Student: A loop tyrosine, met by both the framework and CDR2 of a nanobody, marks this site on a DUF2790 domain-containing protein from Pseudomonas.

The target is: MKTLKAILAISMFTVSSFAMSAGFDKDPGRLIEENQRAMEAYAAELGKPAPKVEKYRYGMELDVVKVISVTRKAKVCGVVPARMTFLDSKGELQTVEYQTVGGGCPRG

The starting nanobody is: EVQLVESGGGLVQAGESLRLSCAASGSISDAKEAGWYRQPPGKQREGVAAILVRDVEVYAESVKGRFAISKANAKNTVYLQMNSLRPEDTAVYYCKVYIGGRNYWGQGTQVTVSS

The predicted pose of the binder on its target:
């Protein structure tokens, strides 16, 4: 652990930071937030607005030309949100949010 | 033109499992959607599970944790493993593939779950 002058106040914080750090790949909300920040940065590098996020509906005809990102599945057994960001045929970034089964479930 | 044939339906008791198969007459590796819909008695057809591009799997809330979708591109076949079946899962199950800008549907297979 690196020591800085602010670290004296951080000693209580390091216990919390360690616990939070160790568990975050099992937090589907954090995975969504990480993906959102990454896609905002990606869009900014291209000079584009952040992609609009739309909930997936069955029967939706997605105009996918190129997939940019798919969120990692949280390591839990159960339903988790996930996102796919892609370029459409107009060159615009789009994001869909859908429900899927987490990476911690056995499959049959 | 792609033809889809479902199989694996039947009558089972609540809590049992079934596996549905959907055999396609042509390649489905480039499908933008390959999945399953169902129509319960007296209700509108609803989505159950689908595989989208990049093997993204989507599931309806009512079947999460009980059903698992898979696709075998080499066999041009989509599967639906249905575990812990409930009477509410009773429906005609339809395979759907969206490929080449067109939707293709199977004729359906009946699944009946008795209490």
């Amino acid at each position: 652990m690196k020591t800085l002058k602010a670290i004296l106040a951080i000693s209580m914080f390091t216990v919390s930071s360690f616990a939070m750090s160790a568990g975050f790949d099992k937090d589907p909300g954090r995975l969504i937030e990480e993906n959102q920040r990454a896609m905002e940065a990606y869009a900014a590098e291209l000079g584009k607005p952040a992609p609009k996020v739309e909930k997936y509906r069955y029967g939706m005809e997605l105009d996918v030309v190129k997939v940019i990102s798919v969120t990692r599945k949280a390591k839990v057994c159960g339903v988790v949100p996930a996102r796919m960001t892609f370029l459409d045929s107009k060159g615009e970034l789009q994001t869909v949010e859908y429900q899927t089964v987490g990476g911690g479930c056995p499959r049959g | 033109e792609v033809q889809l044939v479902e199989s694996g339906g039947g009558l089972v008791q609540a809590g049992e499992s079934l596996r549905l198969s959907c055999a396609a007459s042509g390649s489905i590796s480039d499908a933008k959607e390959a999945g399953w819909y169902r129509q319960p008695p007296g209700k509108q057809r609803e989505g159950v599970a689908a595989i989208l591009v990049r093997d993204v799997e989507v599931y309806a809330e009512s079947v999460k944790g009980r059903f698992a979708i898979s696709k075998a591109n080499a066999k041009n076949t989509v599967y639906l493993q249905m575990n812990s079946l409930r009477p509410e899962d009773t429906a005609v199950y339809y395979c759907k593939v969206y490929i080449g800008g067109r939707n293709y549907w199977g004729q359906g297979t009946q699944v009946t779950v008795s209490s």

How do they meet?

Tutor: With each chain numbered sequentially, that tyrosine is target Tyr58, which rests against binder Tyr37 and hydrogen-bonds to the binder backbone. CDR2 runs along target Tyr98 to Val101, while CDR3 reaches target Glu61. Every structure and effect here comes from computation, not measurement.

Student: What does Val58Phe/Tyr59Met do to the binder?

Tutor: It is predicted to be strongly deleterious. Binder Val58 sits among target Tyr56, Tyr58 and Tyr98, and binder Tyr59 lies against target Thr100 and Val101. The variant has no reliable placement, so crowding by phenylalanine is only a possibility.

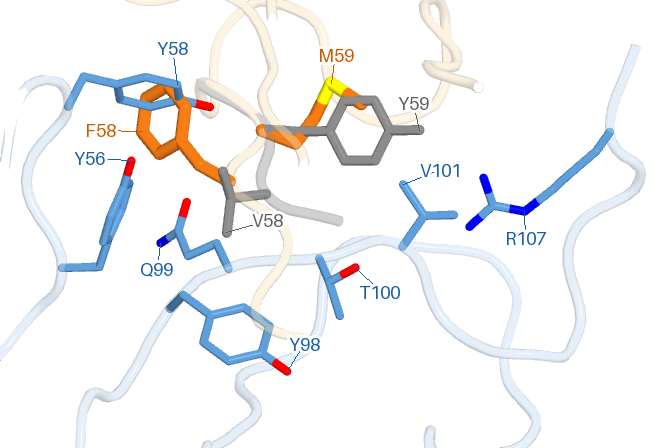
Val58Phe/Tyr59Met overlaid on the earlier pose, with old side chains gray, new ones orange, and target residues including Tyr56, Tyr58 and Tyr98 blue. Dashes in these pictures mark polar contacts in a single prediction; the text counts only contacts that most of the models share.

Student: And Arg54His/Val58Leu?

Tutor: That comes out far behind in the prediction. Binder Arg54 originally touches target Val67, but the new contacts are uncertain. Even leucine may be too large for the space among the target tyrosines.

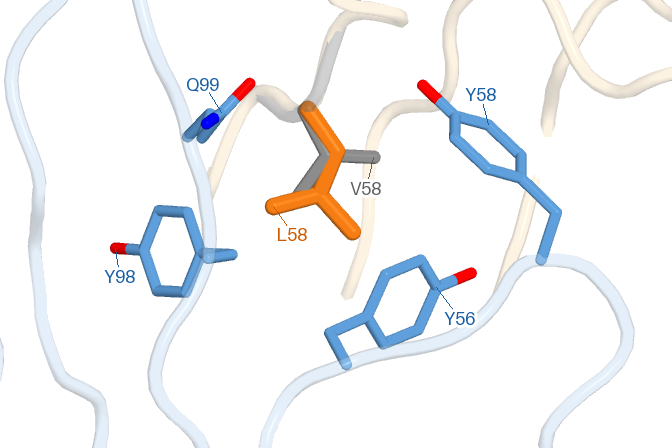
Val58Leu on the earlier pose, among target Tyr56, Tyr58 and Tyr98.

Student: What about Val56Leu/Glu57Gln?

Tutor: A large predicted loss, with no dependable model. Binder Val56 nestles against target Val70 and Tyr98, where leucine might fit poorly. Binder Glu57 bonds to target Thr100 through its backbone, which glutamine could also do in principle.

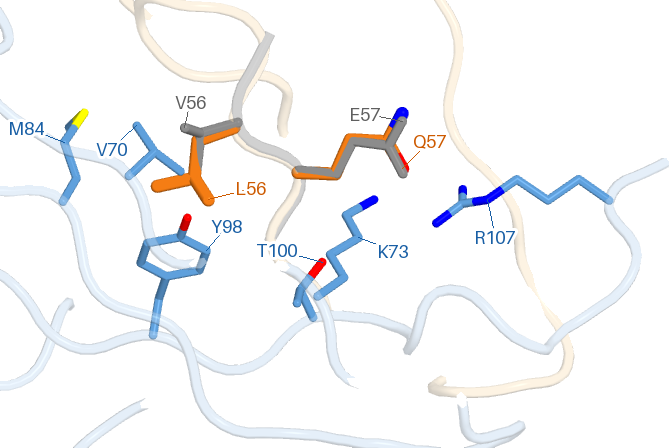
Val56Leu/Glu57Gln on the earlier pose, near target Val70, Tyr98 and Thr100.

Student: How does Glu33Asp/Val56Thr fare?

Tutor: It falls far behind in the prediction, and its position is unresolved. Binder Glu33 only grazes target Tyr56. Threonine keeps the shape of binder Val56 but would bring a hydroxyl to a greasy patch, a plausible cost.

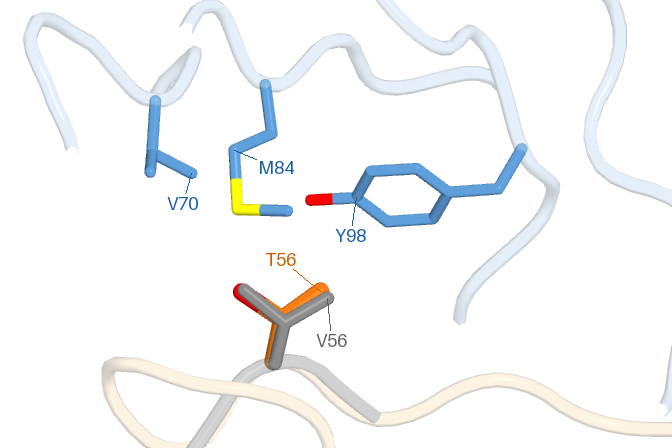
Val56Thr beside target Val70, Met84 and Tyr98.

Student: And Val53Phe/Tyr59Trp?

Tutor: The pair is predicted to be highly deleterious. Binder Val53 contacts target Val64 and Met84. Both swaps add bulk where the surfaces already meet, though without a trustworthy structure a clash remains conjecture.

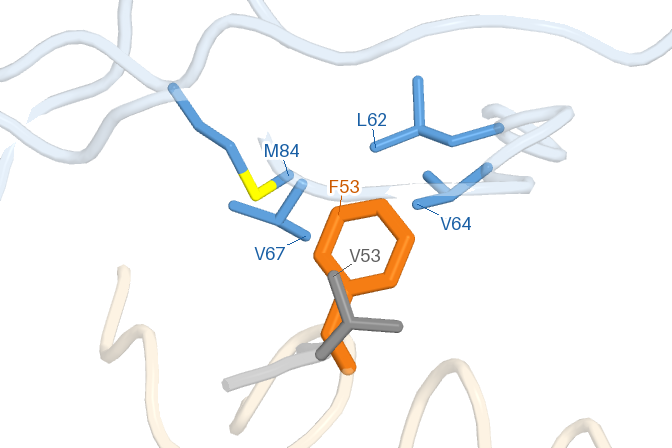
Val53Phe on the earlier pose, near target Val64 and Met84.

Student: What happens with Arg54Tyr/Asn103Ser?

Tutor: It is predicted to be about neutral, so the starting design remains the current lead. The tyrosine keeps arginine's contact with target Val67 and adds target Val70. In CDR3, serine preserves asparagine's hydrogen bond to target Glu61.

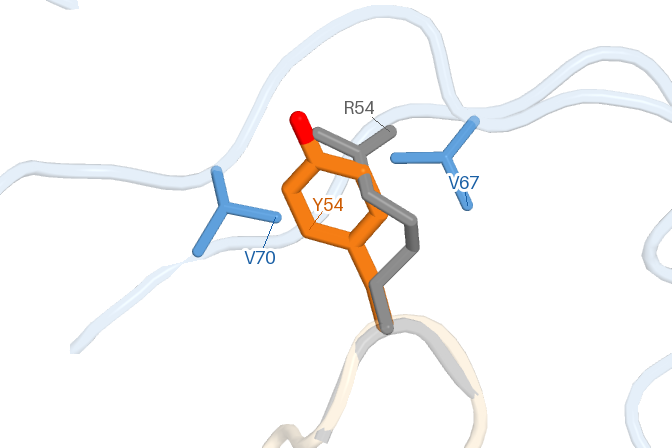
Arg54Tyr beside target Val67 and Val70.

Student: And Val58Pro/Tyr98Trp?

Tutor: A predicted gain, making this the current lead. Proline retains valine's packing against target Tyr56 and Tyr98 and its backbone bond to target Tyr58, though it loses packing there. Binder Trp98 covers target Glu61, as the tyrosine does, and extends to target Leu62. Binder Val56 also picks up target Met84. Proline may stiffen CDR2 while tryptophan buries more surface, but their contributions cannot be separated.

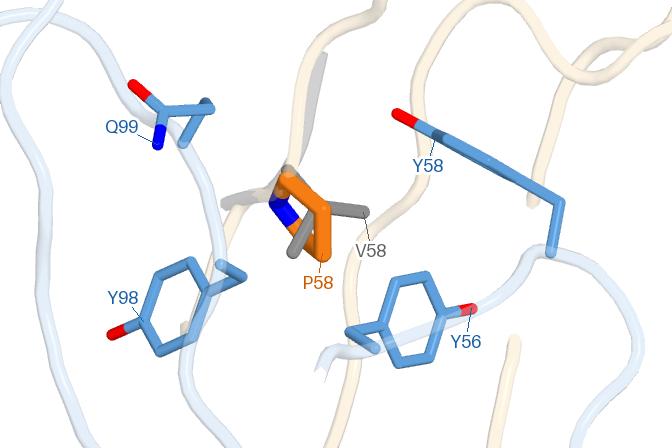
Val58Pro among target Tyr56, Tyr58 and Tyr98.

Student: From there, what does Arg54Lys/Val56Ile do?

Tutor: It comes out behind in the prediction. Lysine still meets target Val67, isoleucine still meets target Val70, Met84 and Tyr98, and binder Tyr59 gains packing against target Thr100. These contacts do not explain the loss.

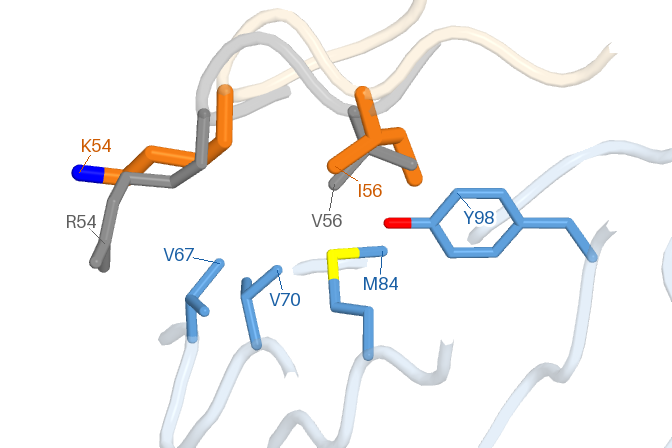
Arg54Lys/Val56Ile near target Val67, Val70, Met84 and Tyr98.

Student: What about Arg54Lys/Pro58Val?

Tutor: This is predicted to be deleterious. Valine regains packing against target Tyr58, and binder Tyr59 against target Thr100, but binder Val56 loses target Met84. That fits a useful role for proline, although the lysine clouds the comparison.

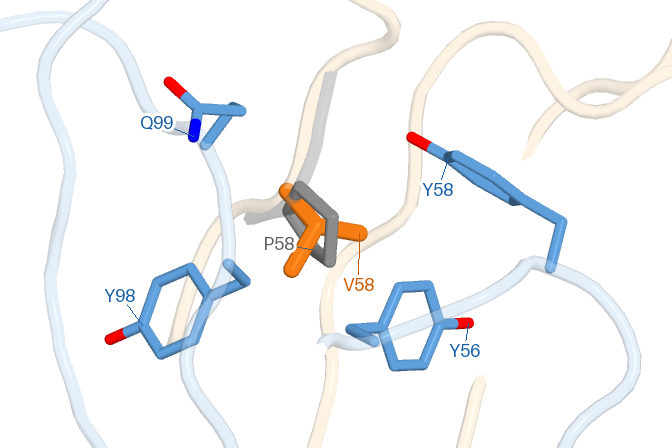
Pro58Val among target Tyr56, Tyr58 and Tyr98.

Student: And Arg54Phe/Pro58Tyr?

Tutor: The predicted loss is large, and no convincing complex forms in the model. Like phenylalanine and leucine, tyrosine may overfill the space that binder Pro58 occupies beside target Tyr56 and Tyr98.

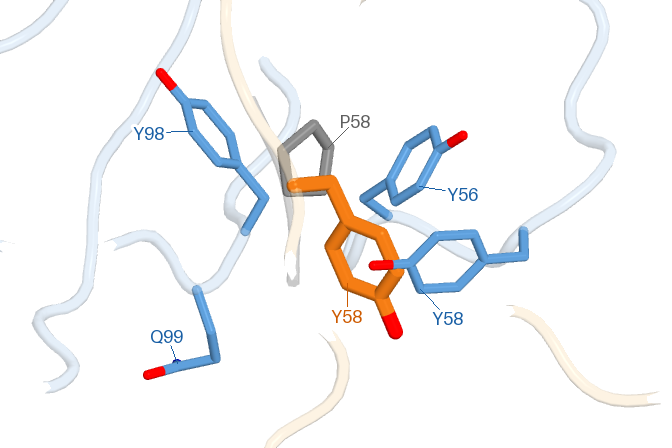
Pro58Tyr on the earlier pose, among target Tyr56, Tyr58 and Tyr98.

Student: How about two prolines, Arg54Pro/Val56Pro?

Tutor: They come out far behind in the prediction, with no reliable placement. The original residues cover target Val67, Val70, Met84 and Tyr98. Prolines restrict the backbone and might bend CDR2 away from that surface.

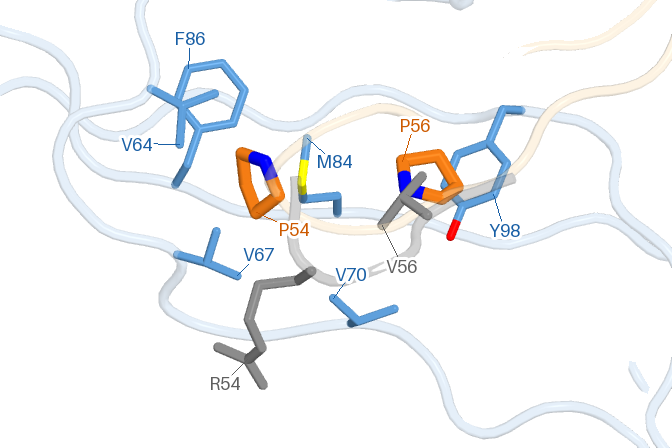
Arg54Pro/Val56Pro on the earlier pose, near target Val67, Val70 and Met84.

Student: What does Arg54Lys/Asn103His give?

Tutor: It is predicted to be beneficial, and both swaps join the current lead. Lysine keeps the contact with target Val67. Histidine hydrogen-bonds to target Glu61, as asparagine does, and also lays its ring against it. That packing may explain the gain, though histidine never appears as a lone swap.

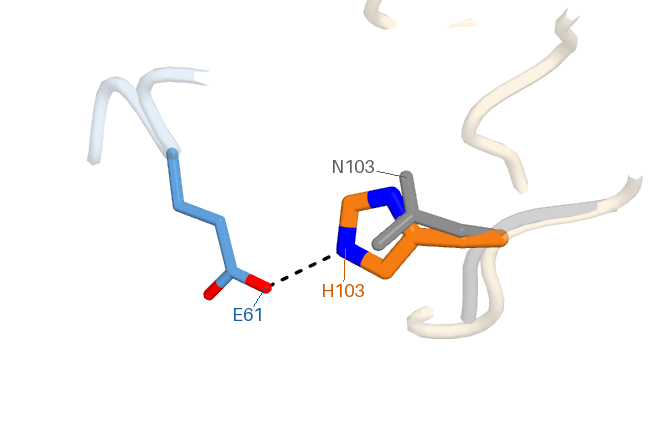
Asn103His beside target Glu61.

Student: And then Lys32Leu/His103Tyr?

Tutor: A steep predicted loss, leaving the arrangement uncertain. Binder Lys32 now only brushes target Val64. Tyrosine may be too long to reproduce histidine's fit against target Glu61, or removing the charge from CDR1 may matter.

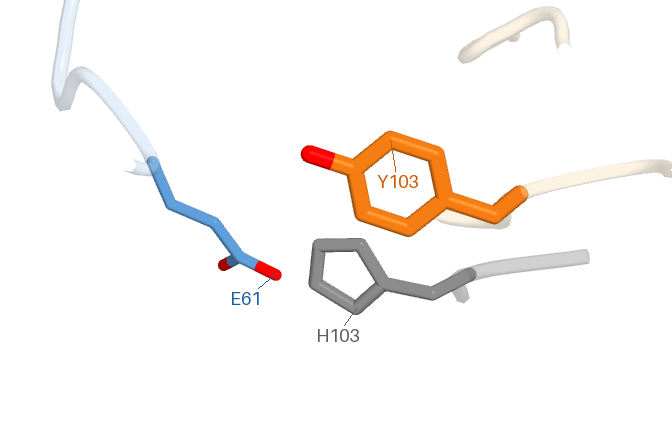
His103Tyr beside target Glu61.

Student: What about Leu52Asn/Tyr59Phe?

Tutor: It is predicted to be strongly deleterious, and the new contacts cannot be trusted. Binder Leu52 leans on target Tyr56, a ring that polar asparagine probably suits less well. Phenylalanine also removes the hydroxyl of binder Tyr59.

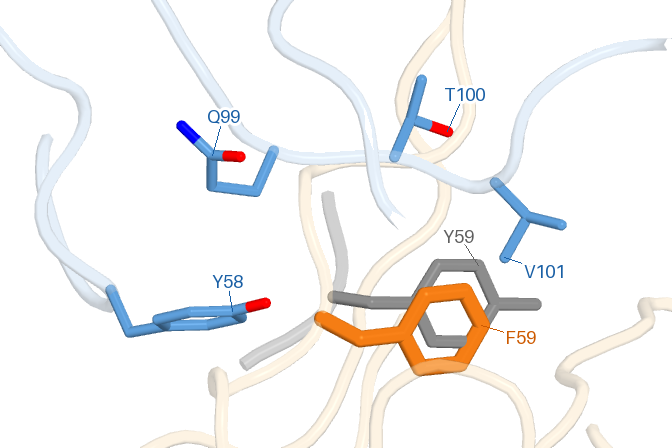
Tyr59Phe on the earlier pose, near target Gln99, Thr100 and Val101.

Student: And Val53Ile/Tyr59Arg?

Tutor: This variant lands far behind in the prediction, without a settled position. Binder Tyr59 pairs backbone to backbone with target Gln99 and covers target Thr100 and Val101. Flexible, charged arginine may replace that ring poorly, though isoleucine could contribute.

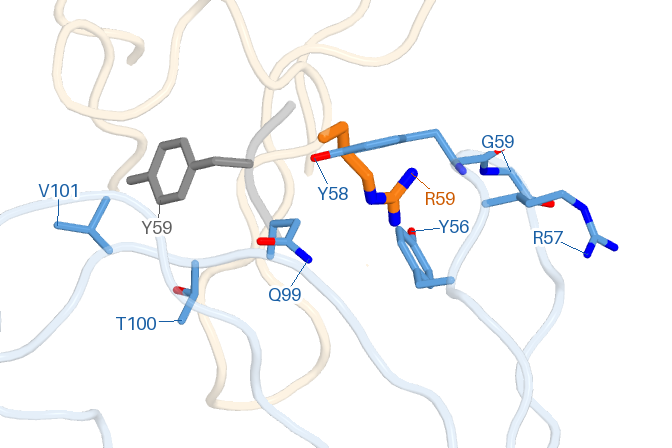
Tyr59Arg on the earlier pose, near target Tyr58, Gln99 and Val101.

Student: How does Leu52Glu/Glu57Tyr do?

Tutor: It brings a large predicted loss and no credible placement. Glutamate would put a charge where leucine meets target Tyr56, and the new tyrosine might disturb the backbone bond to target Thr100.

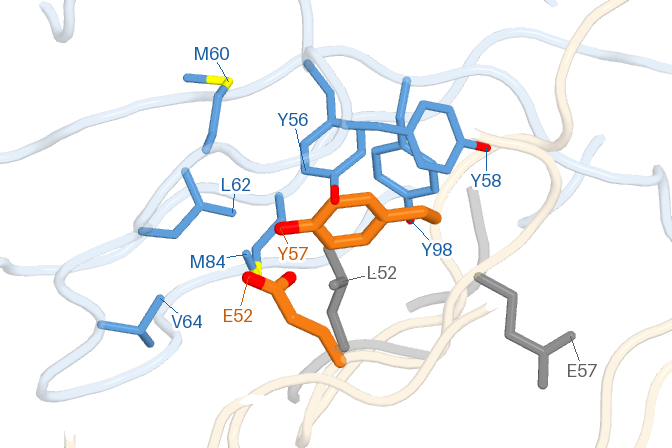
Leu52Glu/Glu57Tyr on the earlier pose, near target Tyr56, Tyr58 and Tyr98.

Student: And Glu33Gly/Tyr59Arg?

Tutor: It is predicted to be severely deleterious, with the complex unresolved. Binder Glu33 only skims target Tyr56 and Gly59, but glycine could loosen CDR1, while arginine again removes the ring lying along the target strand.

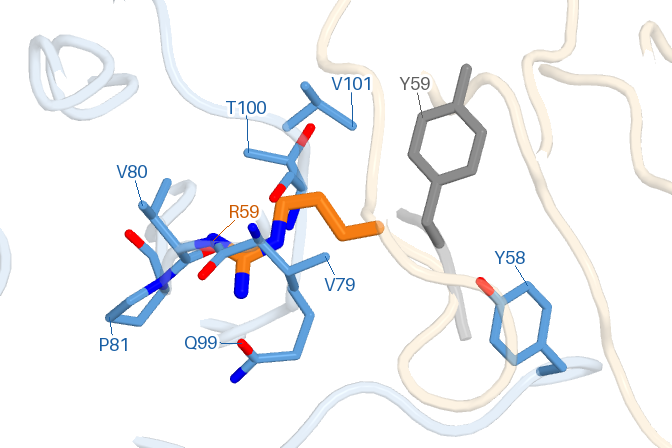
Tyr59Arg on the earlier pose, near target Val79, Gln99 and Val101.

Student: What about Glu33Leu/Tyr59Phe?

Tutor: It comes out far behind in the prediction. Leucine still grazes target Tyr56, losing only a faint touch on target Gly59, and phenylalanine keeps tyrosine's backbone bonds and packing. The contacts leave so large a drop unexplained.

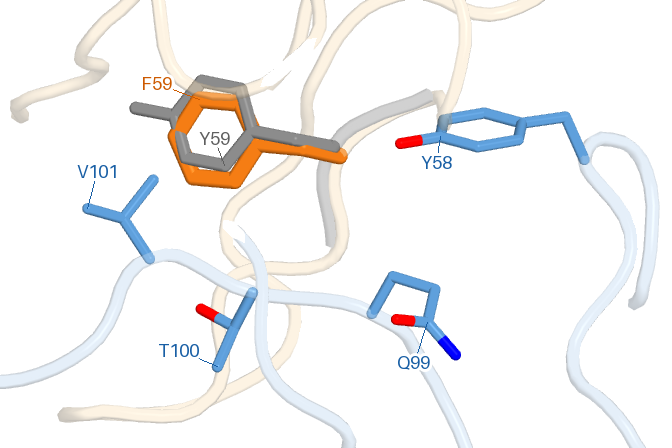
Tyr59Phe beside target Tyr58, Gln99, Thr100 and Val101.

Student: And Lys32Arg/Leu52Ile?

Tutor: That comes out ahead in the prediction and becomes the current lead. Where lysine hardly reaches target Val64, arginine forms a salt bridge with target Asp63. Isoleucine preserves the hydrophobic contact with target Tyr56. The charge pair is a plausible cause, but the swaps arrive together.

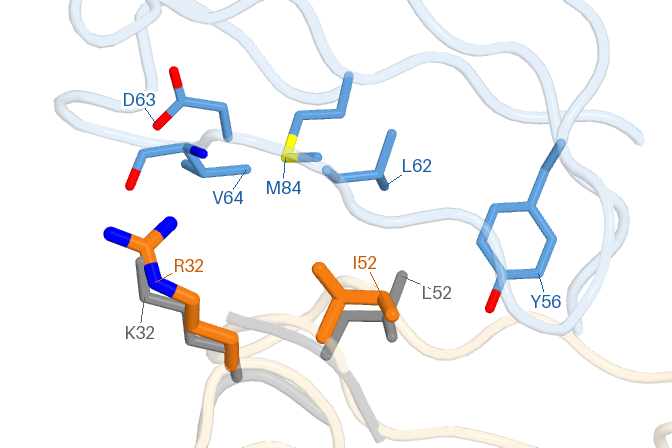
Lys32Arg/Leu52Ile near target Tyr56, Asp63 and Val64.

Student: Which design is best overall?

Tutor: That one, carrying Lys32Arg/Leu52Ile/Arg54Lys/Val58Pro/Tyr98Trp/Asn103His. It is far ahead of the start in the prediction, with a confidently modelled interface.

Its sequence is: EVQLVESGGGLVQAGESLRLSCAASGSISDAREAGWYRQPPGKQREGVAAIIVKDVEPYAESVKGRFAISKANAKNTVYLQMNSLRPEDTAVYYCKVWIGGRHYWGQGTQVTVSS

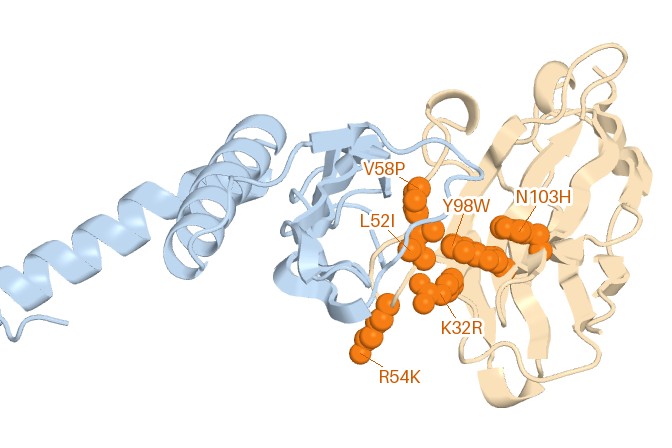
The whole final complex, with the target pale blue, the binder pale orange and side chains that differ from the start as orange spheres.

Student: So what does this target want from a binder?

Tutor: The predictions favor a closely fitted CDR2 whose backbone bonds to target Tyr58, Gln99 and Thr100, supported by binder Tyr37. On the binder, that means compact proline at 58 among the target tyrosines, valine at 56 on the hydrophobic patch, tyrosine at 59 along the strand, and an aliphatic residue at 52.

Around that core, they favor binder Arg32 opposite target Asp63, binder Trp98 over target Glu61 and Leu62, and binder His103 bonding to target Glu61. Binder position 54 appears more tolerant, accepting arginine, lysine or tyrosine.

They disfavor variants with larger side chains at binder 53 or 58, polar ones at 52, or replacements at 33, 56, 57 or 59. Since every swap has a partner, these warnings about single positions remain inferences.